# Mutating a minibinder against a Zierdtviridae tail assembly chaperone

The target was a tail assembly chaperone from Zierdtviridae.

Target sequence: MATSFADLVKRSEKRSGTKEPYVLKLGADEPDIVIPKPDAIQAMQSEKASSMMEQLQVLCGSEFPRILDLLKGKDIRVAQDLVTDMWKHWDSDAHEVPGGKAD

Starting binder sequence: SAQEGIFRVIDKFVAFSKETLPRVQEVEKRDPEASIAFENSSNAAVRLFDAWIAVGEAGHMSPEAAAEIKRADKNLDEAMERVREILAQN

In silico complex, binder last:
Amino acid sequence: MATSFADLVKRSEKRSGTKEPYVLKLGADEPDIVIPKPDAIQAMQSEKASSMMEQLQVLCGSEFPRILDLLKGKDIRVAQDLVTDMWKHWDSDAHEVPGGKAD
Amino acid sequence: SAQEGIFRVIDKFVAFSKETLPRVQEVEKRDPEASIAFENSSNAAVRLFDAWIAVGEAGHMSPEAAAEIKRADKNLDEAMERVREILAQN
């Protein structure tokens, strides 16, 4: 019945999808946007986010301004697809994003 | 219009970020208040952005929405100024 925290962490890490960052390539003349996999606190903050913009800010961290610049003038579905794609990258079981289903 | 408000927030914050973020990333190595202040400015930008989105969804600017936008805009300006103050001290 007893479970050590170390054993729990070890088991959880074996079930995790990729730990690699999400990389958004912008072409030859622009540096890539590299977004680290969120830790548990960031993930919980993202799930509790009250808006897509807050969710992007939590997930993207210091890359948020570059993401915001790219999304300017784009259809909202682009932002939804980006969030969905980030979670697909980190979670091979097609993790759903807060705020409903994206197509 | 709400779209014009949204674009102004984006342009304002992106320009601010281009001006300050590389220096923030340098300074935070010795003064973590730089990254905290930048994060506060990012949070303030999100709140202002969301206030404009709410106006767009409502289709009009109520007095309450106008007051919220004014407060959120002032909060963003103050957060940006705090970042600049920290960078000037380093």

All structures and binding outcomes described here were predicted by computation, and none was measured.

## Variant 1: S to I at position 17

With S to I at position 17 in place, the binder was predicted to fall far short of the starting design, which remained the running best. In helix 1, the small S17 had rested against the target's P65. The mutant could not be placed reliably on the target, so its contacts were unknown. A bulky, branched side chain may not have fitted so close to the proline.

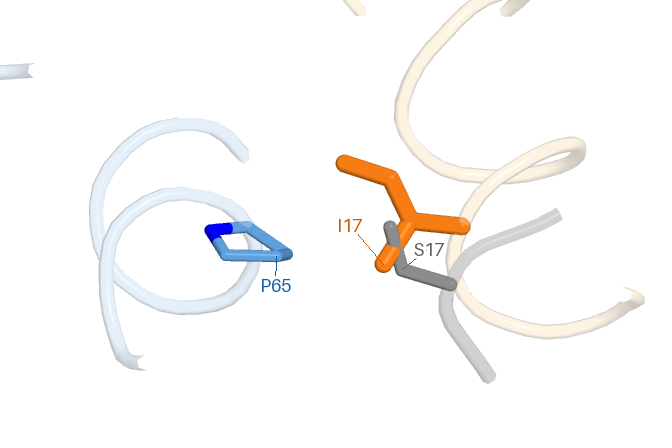
S to I at position 17 beside the target's P65, with the old side chain gray, the new one orange and the target residue blue. Throughout, dashed lines are the polar contacts of just the one model drawn; the description keeps to bonds found in a majority of the models.

## Variant 2: V to I at position 14

Carrying V to I at binder position 14, the modelled complex appeared less stable than the running best, and the mutation was dropped. V14, in helix 1, had packed against the target's D69. Isoleucine also reached the target's L68, but the binder's I10 lost that residue, and its S42 lost a hydrogen bond to the target's Q57. The extra carbon seemed to disturb contacts already in place.

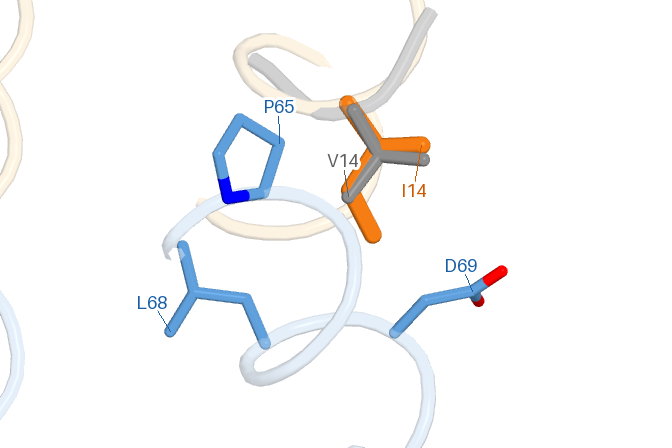
V to I at position 14, with the target's P65, L68 and D69.

## Variant 3: F to Y at position 38 and E to A at position 39

F to Y at position 38 with E to A at position 39 gave tighter predicted binding, and this variant became the running best. Both sites lay in helix 2. F38 had packed against the target's P65, which tyrosine only grazed, and alanine gave up E39's faint contact with the target's Q57.

The gains came elsewhere: the binder's V14 and F49 met the target's P65 and L68, respectively, and the binder's S42 added a backbone hydrogen bond to Q57. The helices may have settled more favorably, but neither mutation could be credited alone.

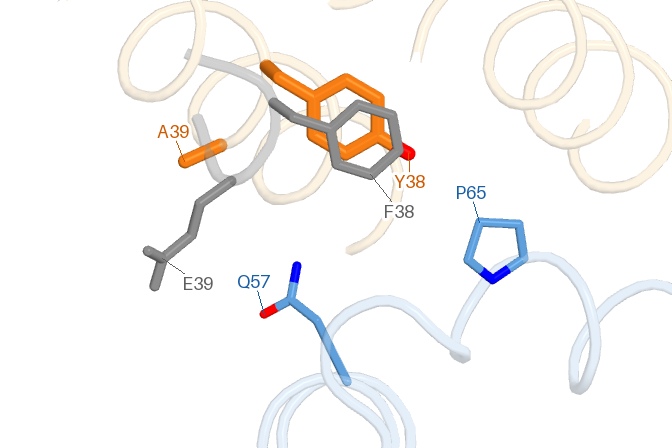
F to Y at position 38 and E to A at position 39, with the target's Q57 and P65.

## Variant 4: A to Q at position 39

A to Q at position 39 in the binder was expected to raise affinity for the target, and it joined the running best. Alanine had made no lasting contact, whereas glutamine brushed the target's Q57, and the binder's F13 gained packing against the target's L68. A neutral amide may have suited this polar edge, although so light a contact explained little.

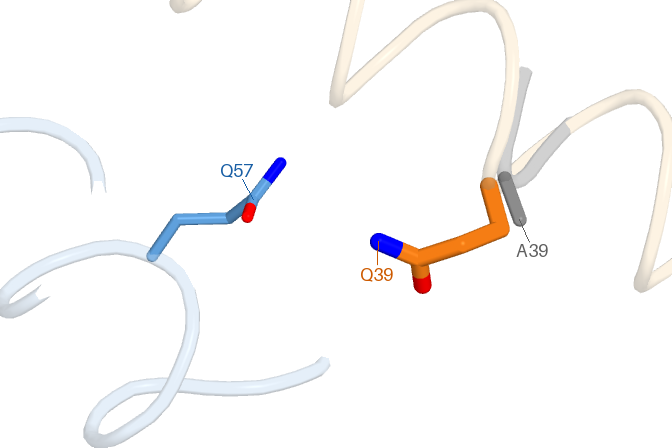
A to Q at position 39, with the target's Q57.

## Variant 5: I to D at position 6 and S to H at position 42

Together, I to D at position 6 and S to H at position 42 were expected to weaken the complex greatly, and neither was kept. I6 in helix 1 had lain against the target's I76, while S42 in helix 2 had hydrogen-bonded to the target's Q57. No dependable bound arrangement emerged for the mutant. A charge at a hydrophobic contact, a ring in place of a small serine, or both could have been responsible.

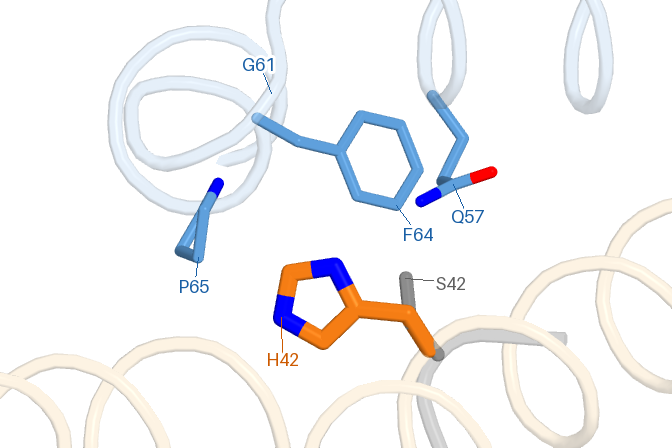
S to H at position 42, with the target's Q57, G61, F64 and P65.

## Variant 6: F to T at position 13 and L to F at position 21

With F to T at position 13 and L to F at position 21, the binder was predicted to perform far below the running best, so both helix 1 mutations were discarded. F13 had covered the target's F64 and L68, but threonine met the target's P65 instead. Position 21 kept its contact with the target's S62.

The binder's D11 stopped packing against the target's K72 and lay near the like-charged D69, while the binder's I53 lost the target's M53. Removing the ring from a hydrophobic patch was a plausible cause, though it was not tested alone.

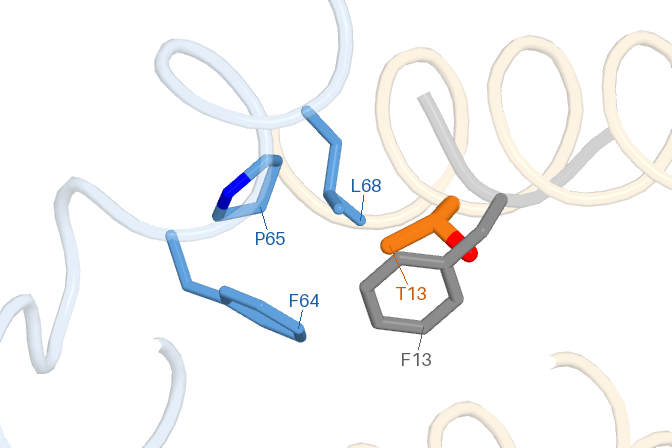
F to T at position 13, with the target's F64, P65 and L68.

## Variant 7: F to D at position 7

Carrying F to D at binder position 7, the computed complex appeared more stable, making this variant the running best. In helix 1, F7 had leaned on the target's K72 and G73. Aspartate kept the K72 contact and hydrogen-bonded to the backbone of G73, while the binder's Q3 gained a hydrogen bond to the backbone of the target's K74. With its lysines and accessible backbone, this loop probably suited a small acidic partner better than a hydrophobic ring.

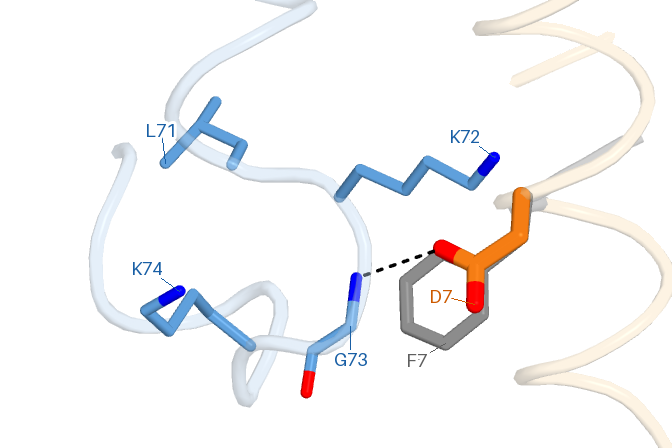
F to D at position 7, with the target's L71, K72, G73 and K74.

## Variant 8: I to G at position 53

I to G at position 53 gave looser predicted binding than the running best and was rejected. This helix 2 isoleucine had packed against the target's M53 and I76, whereas glycine held no contact. The binder's F49 picked up I76, but its Q3, I6 and I10 lost the target's K74, I76 and L71, respectively. Glycine removes hydrophobic surface and tends to destabilize helices, and either effect could have contributed.

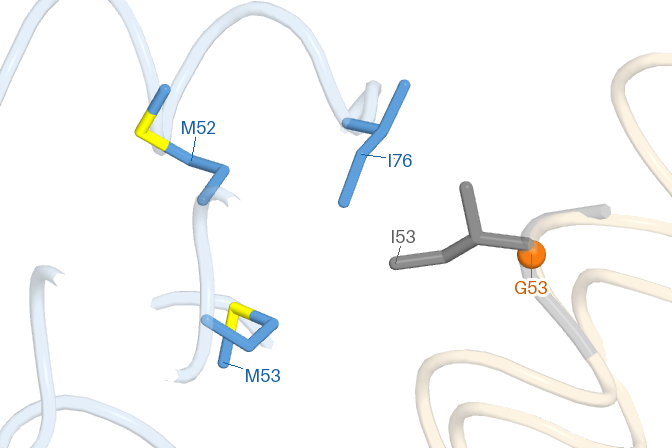
I to G at position 53, with the target's M52, M53 and I76.

## Variant 9: N to Q at position 43

N to Q at position 43 in the binder was expected to leave affinity about the same, and the running best stood. N43 in helix 2 had hydrogen-bonded to the target's Q57, which the longer glutamine only skimmed. The binder's Q39 formed a hydrogen bond to Q57 instead, perhaps compensating. The binder's S42 also traded its backbone bond to Q57 for packing, and its F13 lost the target's L68.

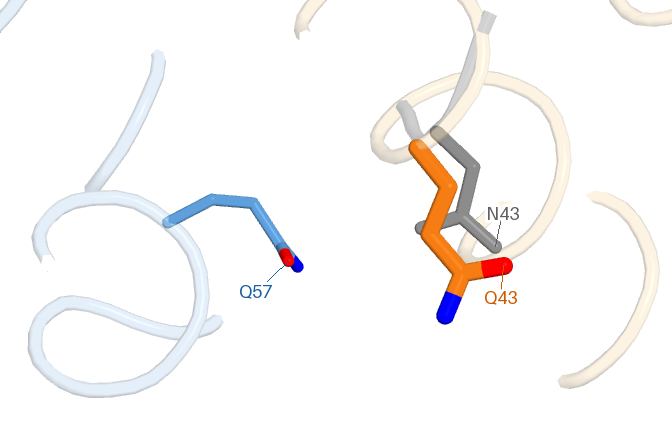
N to Q at position 43, with the target's Q57.

## Variant 10: F to L at position 49

F to L at position 49 was expected to leave the strength of the complex essentially unchanged and was not adopted. Leucine reached from helix 2 to the same target residues as phenylalanine, M53 and L68, suggesting that hydrophobic contact mattered more here than an aromatic ring. The binder's I10 and F13 lost the target's L71 and L68, respectively, and its D11 approached the target's acidic D69, with no evident net cost.

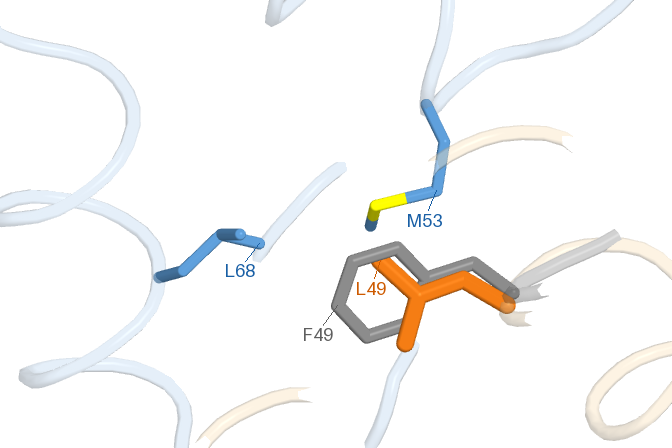
F to L at position 49, with the target's M53 and L68.

## Variant 11: D to L at position 50

With D to L at position 50, the binder was predicted to underperform the running best by a wide margin, so aspartate stayed. D50 in helix 2 had hydrogen-bonded to the target's S51, against which leucine could only pack. The binder's Q3, I6 and I10 lost the target's K74, I76 and L71, and its D11 neared the target's like-charged D69, although its F49 gained I76. The hydrogen bond may have helped align the wider interface.

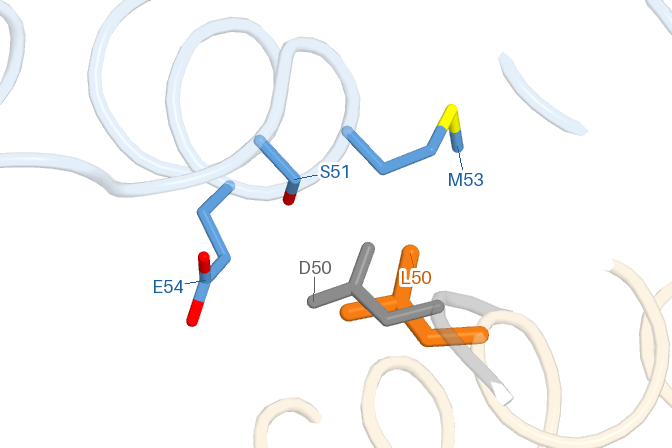
D to L at position 50, with the target's S51, M53 and E54.

## Variant 12: I to L at position 10 and F to A at position 13

Carrying I to L at binder position 10 and F to A at position 13, the modelled complex appeared much less stable than the running best, and the pair was set aside. L10 preserved isoleucine's contacts with the target's L68, L71 and K72, but A13 lost the target's F64 and scarcely reached L68. Also in helix 1, V14 exchanged the target's P65 for L68, and D7 stopped packing against K72. The missing ring was a likely contributor, though an effect of leucine could not be excluded.

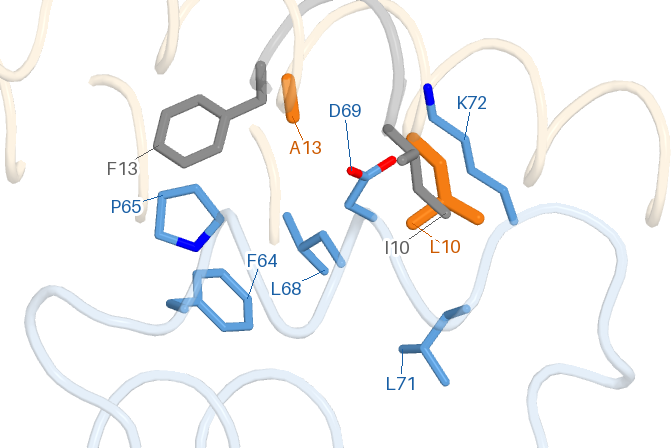
I to L at position 10 and F to A at position 13, with the target's F64, P65, L68, D69, L71 and K72.

## Variant 13: I to F at position 6 and S to Y at position 42

I to F at position 6 with S to Y at position 42 gave looser predicted binding, and the running best was retained. F6 kept isoleucine's contact with the target's I76 and added M53. Y42 lay against the target's Q57, F64 and P65, and the binder's F49 also gained F64. However, the hydrogen bonds from binder positions 42 and 43 to Q57 disappeared. The added packing may not have repaid that loss, although the two mutations were not separated.

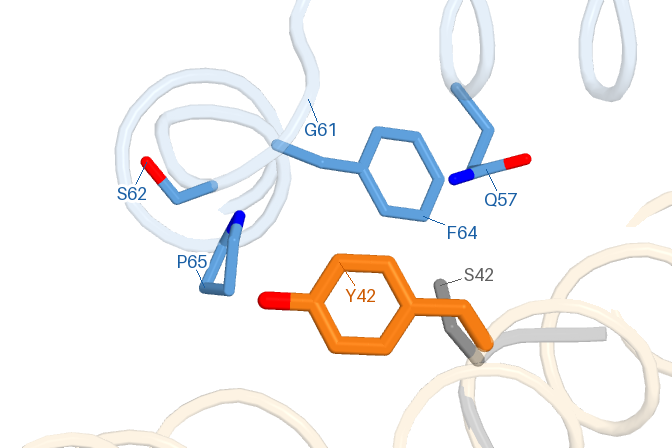
S to Y at position 42, with the target's Q57, G61, S62, F64 and P65.

## Variant 14: V to Y at position 14 and V to S at position 46

V to Y at position 14 and V to S at position 46 in the binder were expected to lower affinity sharply, and both valines stayed. V14 had contacted the target's P65 and D69, while V46 in helix 2 had nestled among the target's M53, E54, Q57 and F64. The mutant's placement was too uncertain to assign contacts. Tyrosine may have crowded a site where even isoleucine was unfavorable, and serine may have left a hydrophobic contact unfilled.

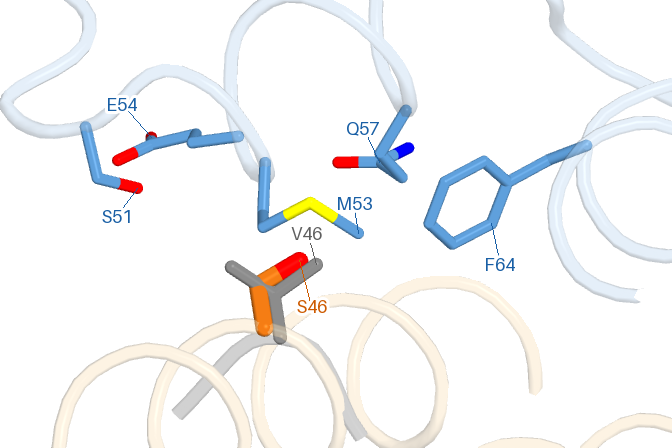
V to S at position 46, with the target's S51, M53, E54, Q57 and F64.

## Variant 15: D to S at position 73

D to S at position 73 was expected to leave the complex about as strong as before and was not carried forward. Neither residue at this site in the binder's helix 3 made a persistent contact with the target, which probably explained the tolerance.

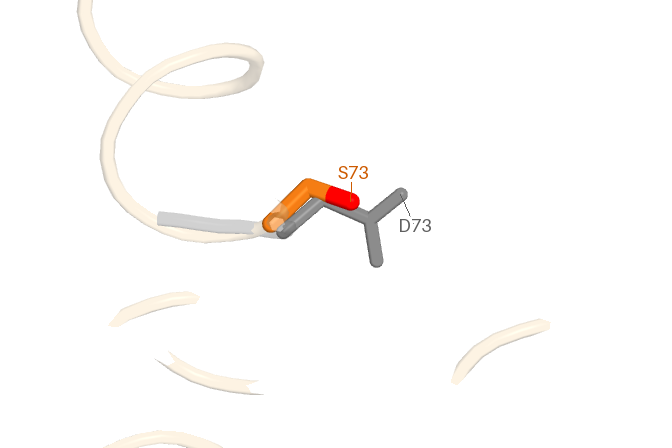
D to S at position 73, with no target residue near enough to be drawn.

## Variant 16: Q to R at position 3

With Q to R at position 3, the binder was predicted to roughly match the running best, which kept glutamine. Near the start of helix 1, Q3 had hydrogen-bonded to the backbone of the target's K74, whereas arginine rested on the target's G73. That bond therefore seemed replaceable.

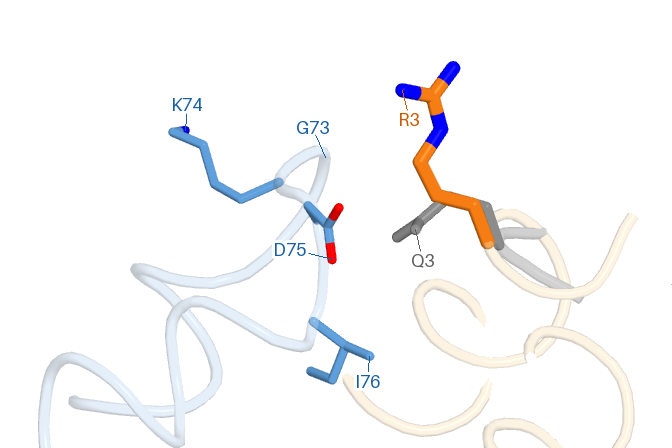
Q to R at position 3, with the target's G73, K74, D75 and I76.

## Variant 17: I to Q at position 10 and L to T at position 21

Carrying I to Q at binder position 10 and L to T at position 21, the computed complex appeared far less stable than the running best, and neither mutation was kept. Q10 replaced packing against the target's L68, L71 and K72 with a hydrogen bond to the L71 backbone, and T21 lost the target's S62.

The binder's D7 and D11 stopped packing against K72, and D7 lost its bond to the target's G73. The binder's V14 gained L68 and its K18 formed a salt bridge with the target's D69, but these apparently could not offset the losses from one or both mutations.

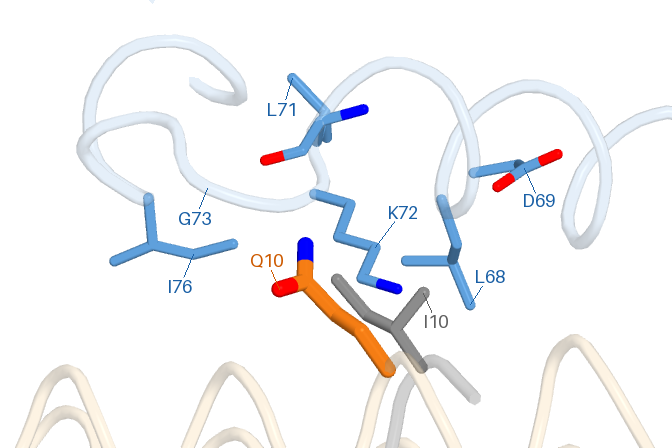
I to Q at position 10, with the target's L68, D69, L71, K72, G73 and I76.

## Variant 18: F to Y at position 13

F to Y at position 13 gave predicted binding that was probably indistinguishable from the running best, so phenylalanine remained. F13 had packed against the target's F64 and L68, while tyrosine only brushed P65 and L68. The contacts did not explain why this cost so little. Since threonine and alanine had both appeared in much poorer double mutants, aromatic bulk may have mattered more than the exact contacts.

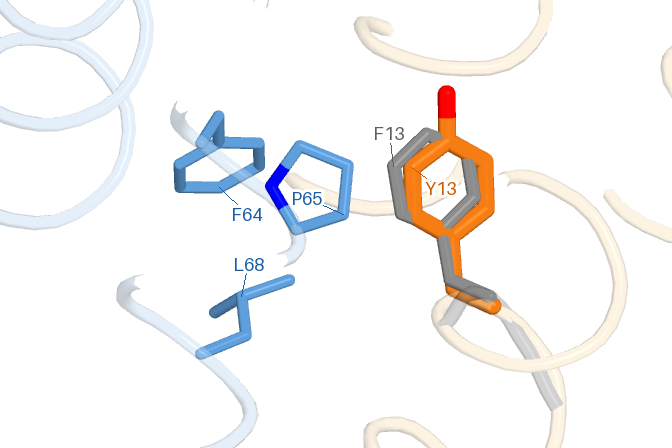
F to Y at position 13, with the target's F64, P65 and L68.

## The best design: mutations at positions 7, 38 and 39

Variant 7 was the best overall and was predicted to bind far better than the starting design. It carried F to D at position 7, F to Y at position 38 and E to Q at position 39, the last by way of alanine.

Final binder sequence: SAQEGIDRVIDKFVAFSKETLPRVQEVEKRDPEASIAYQNSSNAAVRLFDAWIAVGEAGHMSPEAAAEIKRADKNLDEAMERVREILAQN

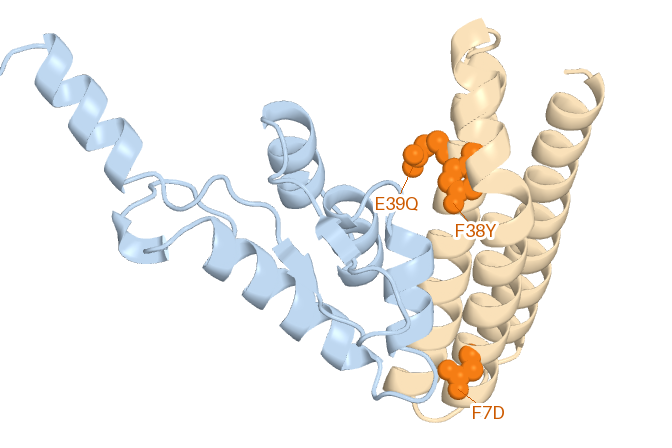
The whole final complex, with the target pale blue, the binder pale orange and the side chains that differ from the start as orange spheres.

## What the predictions favored

The predictions favored two binder helices presenting a hydrophobic center. I10 and an aromatic residue at position 13 faced the target's surface from F64 to K72, while I6, V46, F49 and I53 covered the region around its M53 and I76. Leucine served about as well at position 49, as did tyrosine at 13. The evidence for positions 6, 10 and 46, and for the binder's L21 beside the target's S62, came only from paired mutations.

Around this center, the favored partners were polar: aspartate at position 7 for the target's K72 and G73, aspartate at 50 for its S51, and serine at 42 with amides at 39 and 43 for its Q57. Binder positions 3 and 73 tolerated the substitutions tried.

The predictions argued against larger side chains at binder positions 14 and 17, glycine at 53 and leucine at 50. With less certainty, they also disfavored rings at 42, small residues at 13, and polar residues at 6, 10 or 46. Added hydrophobic bulk fared poorly where it came at the expense of hydrogen bonds to the target's S51 or Q57.